Student: What is the starting design, and how does it sit on its target?

Tutor: It is an antibody Fv against an EthD domain-containing protein from Sphingomonadaceae. The structures, and every verdict on binding, are computed rather than measured.

Student: Here are the sequences, numbered sequentially along each chain rather than by an antibody scheme.

Target: MILALNGPTQGDAAEAAFNRWYDETHLPELRAVEGIVSARRFRTLHGNTPYPYFAAYEVETDDLDAFMKTMMTSMGPFPPEFDKANSGNIVAMEITPD

Starting design: VH: DVQLQESGPSLVKPSQTLSLTCSVTGDSITTDYWSWIRKFPGNRLEYMGYVTYSGSTYYNPSLKSRISITRDTSKNQYYLDLNSVTTEDTATYYCANDDLDYWGQGTLVTVSA VL: DIVLTQSPATLSVTPGNSVSLSCRASQSIILALHWYQQKSHESPRLLIKYTDELESGIPSRFSGSGSGTDFTLSINSVETEDFGMYFCQQDFAYPLTFGGGTKLEIK

This is the structural model for those sequences.
Amino acid sequence: MILALNGPTQGDAAEAAFNRWYDETHLPELRAVEGIVSARRFRTLHGNTPYPYFAAYEVETDDLDAFMKTMMTSMGPFPPEFDKANSGNIVAMEITPD
Amino acid sequence: DVQLQESGPSLVKPSQTLSLTCSVTGDSITTDYWSWIRKFPGNRLEYMGYVTYSGSTYYNPSLKSRISITRDTSKNQYYLDLNSVTTEDTATYYCANDDLDYWGQGTLVTVSA
Amino acid sequence: DIVLTQSPATLSVTPGNSVSLSCRASQSIILALHWYQQKSHESPRLLIKYTDELESGIPSRFSGSGSGTDFTLSINSVETEDFGMYFCQQDFAYPLTFGGGTKLEIK
Repeated sequence: MILALNGPTQGDAAEAAFNRWYDETHLPELRAVEGIVSARRFRTLHGNTPYPYFAAYEVETDDLDAFMKTMMTSMGPFPPEFDKANSGNIVAMEITPD
Repeated sequence: DVQLQESGPSLVKPSQTLSLTCSVTGDSITTDYWSWIRKFPGNRLEYMGYVTYSGSTYYNPSLKSRISITRDTSKNQYYLDLNSVTTEDTATYYCANDDLDYWGQGTLVTVSA
Repeated sequence: DIVLTQSPATLSVTPGNSVSLSCRASQSIILALHWYQQKSHESPRLLIKYTDELESGIPSRFSGSGSGTDFTLSINSVETEDFGMYFCQQDFAYPLTFGGGTKLEIK
């Protein structure tokens, strides 16, 4: 599981461009990466963190380092409407018993 | 083919403002994040911050309120202002693109009485 | 801030021999580690991005490896034009940070 916590730079136009880029460019790029099982975006409704949006990616891989490299190198340039300095990423393993 | 070039004074007195210009050619500054980096005597590199074409900025907390990065999209230039300089601000200053794969030539700025 | 610690500070080598330069991060940066060369009176030159991706125009004698906190730049059969400073840099978190450098010099 990967959680990408992020948001746009300030302004309604910047937010619209950020969401358009994310939905039309970024998600399709990531969905094409081998090992991505699902990719979903969320708008934060309530929370005590500074992130107005996040994406959740379910990942299945035999080699996490190889997957992470492919994911990181498969992304095109980020637009200026992406607030790079106010973003976070969590890479986690599922531990729920089956 | 992106090229960056720094310009400005090579000598600044303590307590004054250090002001530099980065001129960009071969690309428009409206398509990227544009950074300033400096290299101190002794080979220590410090990331100073960036500006976007819309004027959004990030500044290294180490520089706090002393730094301002601005741009002029009609001139395809962006600027560094560093206020209240001391001799510890003596460094070679570089402008660079977002991925830090295109750098200017660097300009040495000496802060001395 | 994420601290990058490079070792050794200076590495003396005879041309034709191979070397390895170390960079260690104060916390995991996964694969977000990049390597630069800087020769006297020049700007930094990007050699390797994302741990092991060789930039266009960089000789194949350069290679990178590692993950998490421990990273290595390797130069097979050092040539005279390779002498200079080498820096690692991370872009996992802001502020972006650089290592203190390794000086590669002729033995």

Tutor: The light chain lies along a target helix. Its Ile30, Leu31, Tyr50 and Glu53 cover the target's Met68, Lys69 and Met72, while its Asp52 forms a salt bridge with Lys69. The heavy chain holds a neighbouring target loop: its Tyr33 lies against Pro79, Pro80 and Lys84, and its Asp98 pairs with Lys84. We compare each trial with the best design so far, the reference.

Student: The first trial combines heavy-chain S56R with light-chain L31F, E53N and Y94N. Is that affinity-enhancing, affinity-reducing or affinity-neutral?

Tutor: Strongly affinity-reducing, by prediction. The original residues touch the target's Thr9, its helix, and Lys84 and Ala85. The variant has no reliable placement, so we cannot single out a culprit.

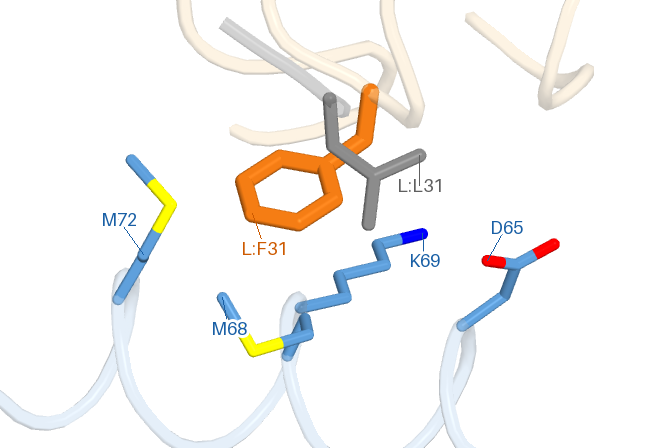
Light-chain L31F near target Asp65, Met68, Lys69 and Met72, with the old side chain gray, the new one orange and target residues blue. These views use one predicted model apiece and draw its polar contacts as dashes; the description keeps to bonds found in a majority of the models.

Student: Evaluate light-chain E53Q, in CDR-L2: better binder, worse binder or equivalent?

Tutor: Equivalent, as modelled. Glu53 rests against the target's Lys69 without a salt bridge, while Gln only grazes Thr73. The glutamate's charge apparently contributes little.

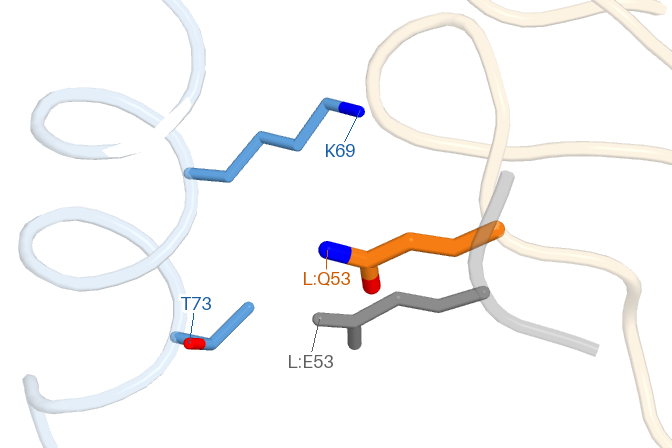
Light-chain E53Q beside target Lys69 and Thr73.

Student: Is heavy-chain D98E, in CDR-H3, better, worse or the same as the reference?

Tutor: About the same in predicted binding. The longer Glu still touches the target's Lys84 but loses the salt bridge, with no evident penalty.

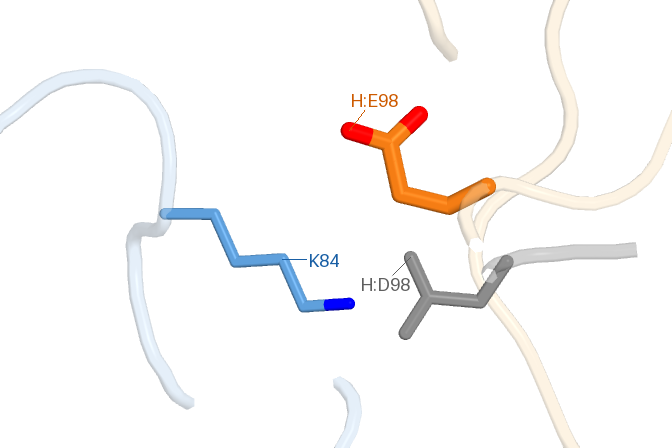
Heavy-chain D98E beside target Lys84.

Student: How would you categorise light-chain E53D?

Tutor: As affinity-enhancing, in the prediction. Asp keeps the contact with the target's Lys69 and adds a salt bridge. Being one carbon shorter probably places its carboxylate better. This becomes the reference.

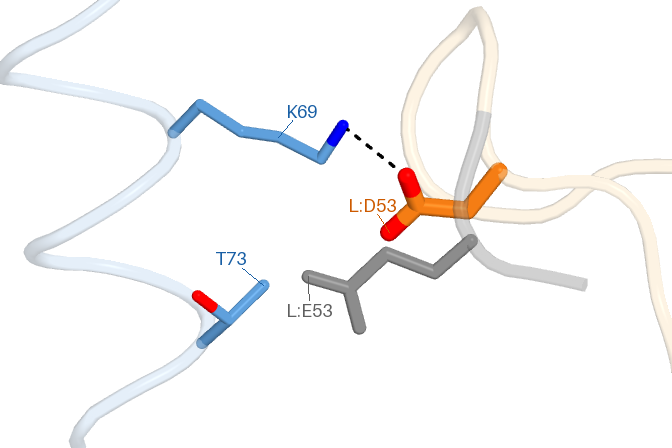
Light-chain E53D beside target Lys69 and Thr73.

Student: Evaluate heavy-chain Y50M, in CDR-H2.

Tutor: A far worse binder, by prediction. In the current reference, Tyr50 lies against the target's Ala85 and hydrogen-bonds to its backbone. Flexible Met offers neither ring nor hydroxyl, and the complex no longer settles convincingly.

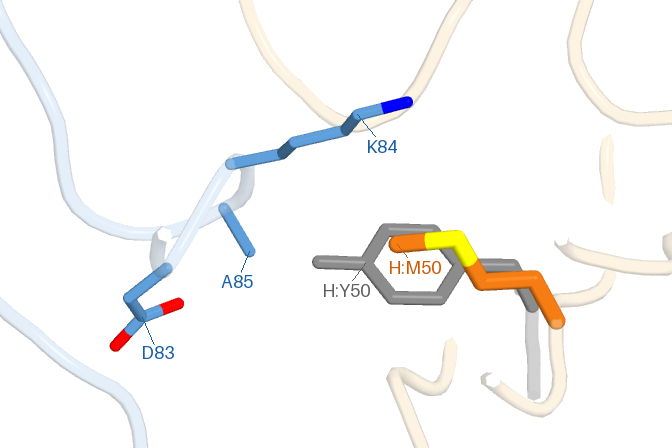
Heavy-chain Y50M near target Asp83, Lys84 and Ala85.

Student: And is heavy-chain Y50F better, worse or the same?

Tutor: Predicted binding is worse. Phe lacks only the hydroxyl, yet keeps no stable contact with the target. The hydrogen bond to Ala85 seems to hold the ring in place.

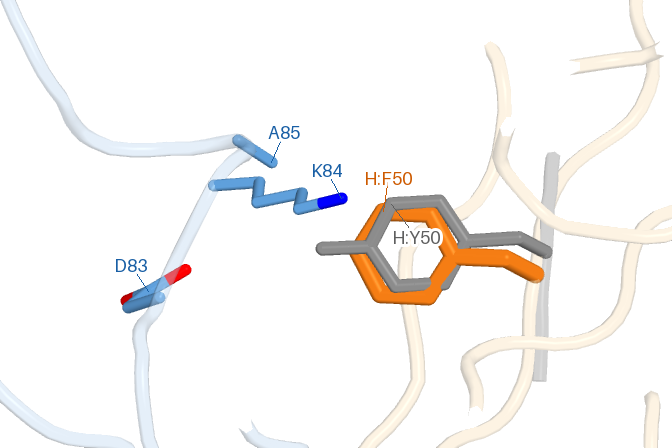
Heavy-chain Y50F near target Asp83, Lys84 and Ala85.

Student: Which category does light-chain D53Y fall into?

Tutor: Affinity-reducing, as computed. Tyr leans on the target's Thr73, giving up the salt bridge to Lys69, and light-chain Tyr50 also leaves that lysine. Light-chain Asp52 packs closer to it, apparently without compensating.

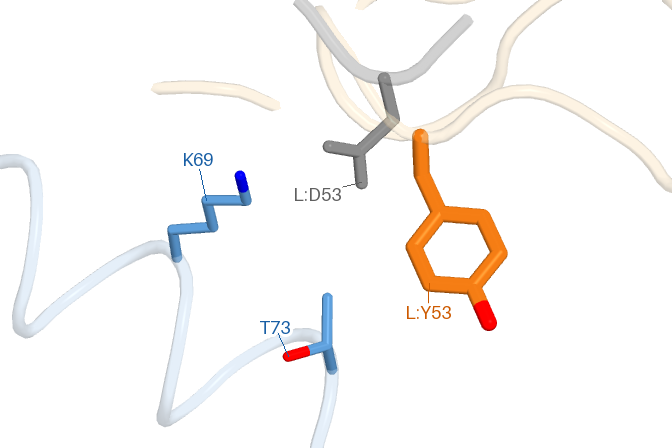
Light-chain D53Y beside target Lys69 and Thr73.

Student: How does light-chain Y94N, in CDR-L3, rate on its own?

Tutor: As a much worse binder in the model. Tyr94 covers the target's Lys84 and Ala85, probably beyond the reach of a small, polar Asn, and no dependable arrangement emerges. This substitution could suffice to explain the first trial, though its companions there may also hurt.

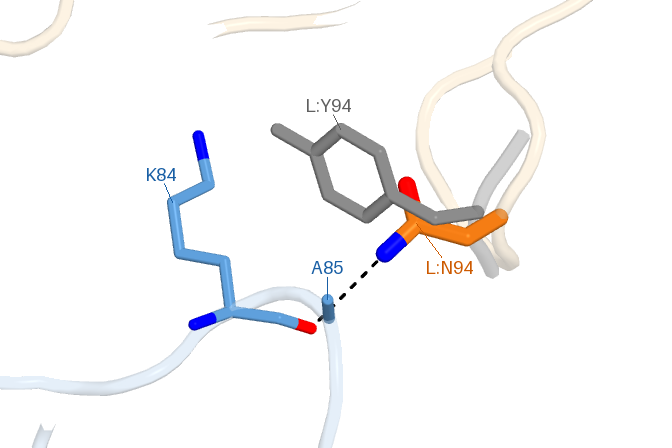
Light-chain Y94N near target Lys84 and Ala85.

Student: Is light-chain I30L, in CDR-L1, better, worse or the same?

Tutor: It is expected to bind worse. Ile30 sits against the target's Met68, whereas Leu merely brushes Val91. They are equally large, so where the side chain branches seems to matter.

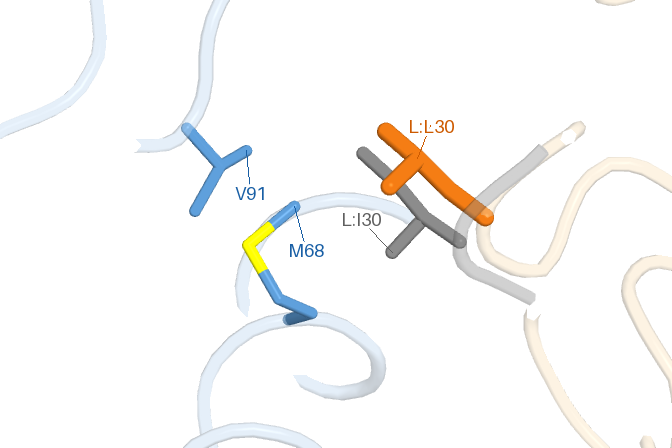
Light-chain I30L beside target Met68 and Val91.

Student: Categorise light-chain Y94W.

Tutor: Strongly affinity-reducing, by prediction. Tyrosine's fit against the target's Lys84 and Ala85 gives way to an uncertain placement. With smaller Asn and larger Trp both costly, the site appears selective for shape.

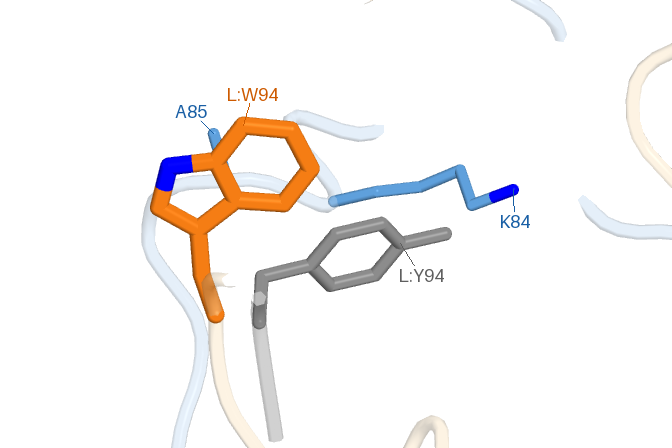
Light-chain Y94W near target Lys84 and Ala85.

Student: Evaluate light-chain Y50V, in CDR-L2.

Tutor: A better binder, as modelled. Val keeps tyrosine's contacts with the target's Lys69, Met72 and Thr73, and its backbone now hydrogen-bonds to Lys69. A compact side chain may let the loop approach the helix more closely. This is the new reference.

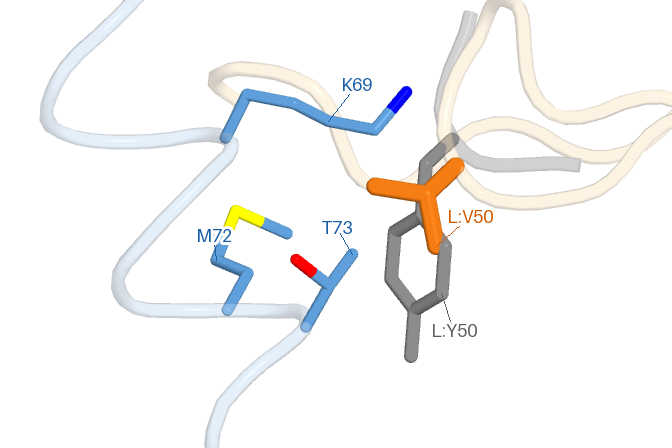
Light-chain Y50V beside target Lys69, Met72 and Thr73.

Student: On that background, is heavy-chain Y50F better, worse or the same?

Tutor: Worse again in predicted binding. The hydrogen bond and packing at the target's Ala85 both disappear, as before.

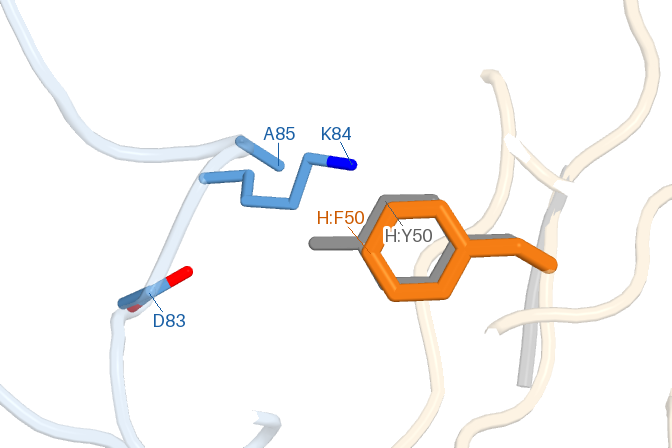
Heavy-chain Y50F near target Asp83, Lys84 and Ala85.

Student: How do you categorise heavy-chain T31S, D32M, Y33F and S54I together, spanning CDR-H1 and CDR-H2?

Tutor: The prediction is affinity-enhancing. Met32 reaches the target's Pro80, and Ile54 meets Pro80 and Glu81, where their predecessors had no lasting contact. Phe33 gives up hydrogen bonds to the backbone of the target's Pro79 and Phe82, but keeps its packing and adds Phe78. Position 31 stays off the target. Nonpolar side chains plausibly suit this proline-rich surface, though no single substitution can take the credit. All four enter the reference.

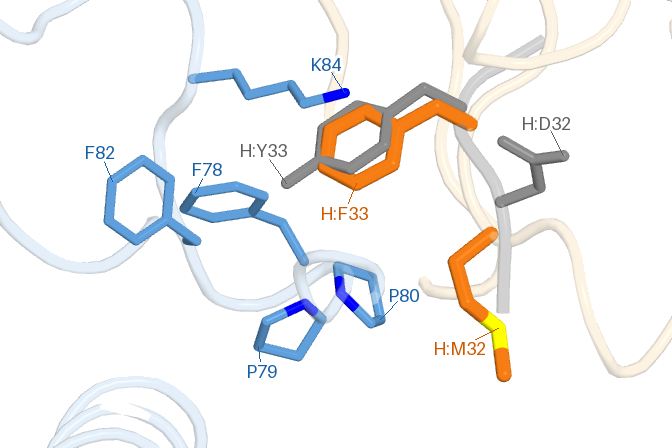
Heavy-chain Y33F and D32M beside target Phe78, Pro79, Pro80, Phe82 and Lys84.

Student: Evaluate light-chain L31R, in CDR-L1.

Tutor: Equivalent, by prediction. Arg keeps leucine's contacts along the target helix and gains a salt bridge with Asp65, but brings positive charge near Lys69. Light-chain Val50 lets go of that lysine, and light-chain Asp53 loses its bridge to it. Gains and losses seem to cancel, so Leu stays.

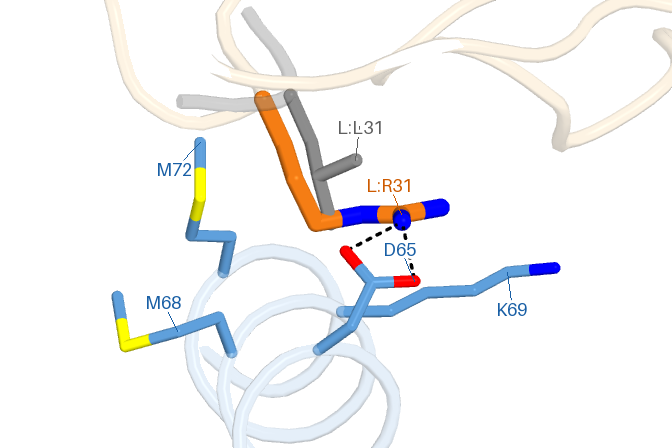
Light-chain L31R beside target Asp65, Met68, Lys69 and Met72.

Student: Is heavy-chain T52S, in CDR-H2, better, worse or the same?

Tutor: Computed binding is about the same. Both residues touch the target's Pro80, so threonine's methyl group looks dispensable. The reference keeps Thr.

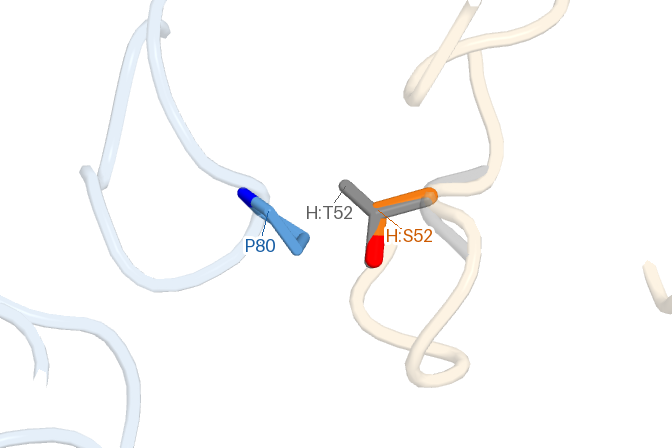
Heavy-chain T52S beside target Pro80.

Student: Which category fits heavy-chain Y50F in this reference?

Tutor: Affinity-reducing, the model says. Phe loses the target's Ala85 and only skims Lys84. Light-chain Tyr94 gains a hydrogen bond to Lys84, but heavy-chain contacts with Thr9, Pro79 and Glu81 fall away. The hydroxyl appears to matter in every background tried.

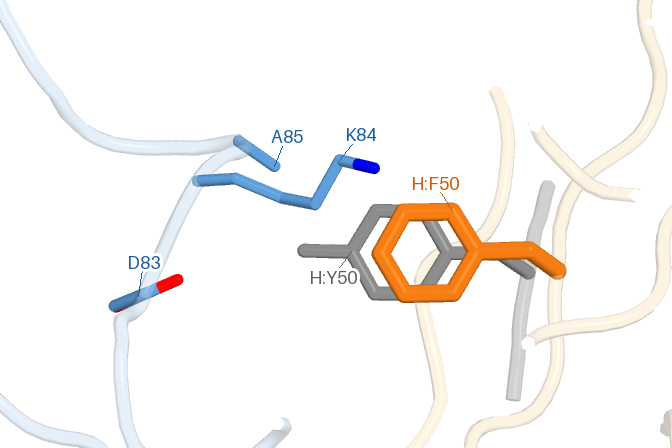
Heavy-chain Y50F near target Asp83, Lys84 and Ala85.

Student: Evaluate heavy-chain F33H, Y50H and Y53R with light-chain V50L.

Tutor: A far worse binder, as predicted here. The substitutions disturb contacts with both the target's loop and its helix, and no credible complex results. Losing heavy-chain Tyr50 is a plausible cause, but their effects cannot be separated.

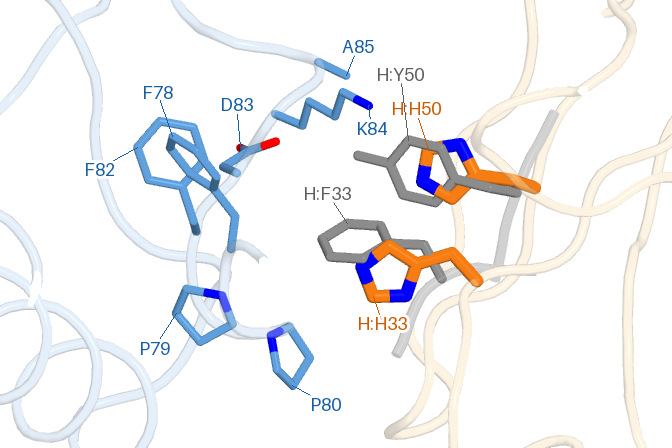
Heavy-chain F33H and Y50H near target Phe78, Pro79, Pro80, Phe82, Asp83, Lys84 and Ala85.

Student: Which design is best overall?

Tutor: The one carrying light-chain E53D and Y50V with heavy-chain T31S, D32M, Y33F and S54I. Its predicted binding is far better than the starting design's, and its interface is modelled with confidence.

Final design: VH: DVQLQESGPSLVKPSQTLSLTCSVTGDSITSMFWSWIRKFPGNRLEYMGYVTYIGSTYYNPSLKSRISITRDTSKNQYYLDLNSVTTEDTATYYCANDDLDYWGQGTLVTVSA VL: DIVLTQSPATLSVTPGNSVSLSCRASQSIILALHWYQQKSHESPRLLIKVTDDLESGIPSRFSGSGSGTDFTLSINSVETEDFGMYFCQQDFAYPLTFGGGTKLEIK

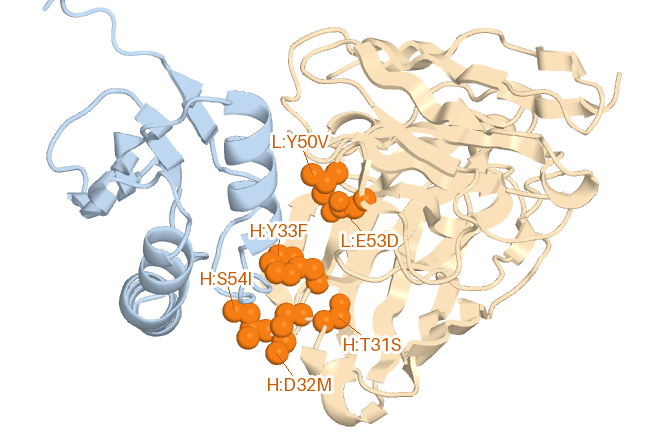
The final complex, with the target pale blue, the binder pale orange and side chains differing from the start as orange spheres.

Student: So what does this target want from a binder?

Tutor: At the target's Lys84 and Ala85, the predictions favor tyrosines at heavy-chain 50 and light-chain 94, the former supplying a hydroxyl to the Ala85 backbone. Every replacement tried for either fares worse. Around the target's Pro80, they favor nonpolar heavy-chain Met32, Phe33 and Ile54 as a group, while heavy-chain 52 accepts Thr or Ser, and 98, facing Lys84, accepts Asp or Glu.

Along the helix, they favor light-chain Ile30 against the target's Met68, and a compact Val50 with short, acidic Asp53 joining Asp52 around its Lys69. They argue against Leu at light-chain 30 and Tyr at light-chain 53, and show no net gain from a new salt bridge that unsettles the contacts around Lys69.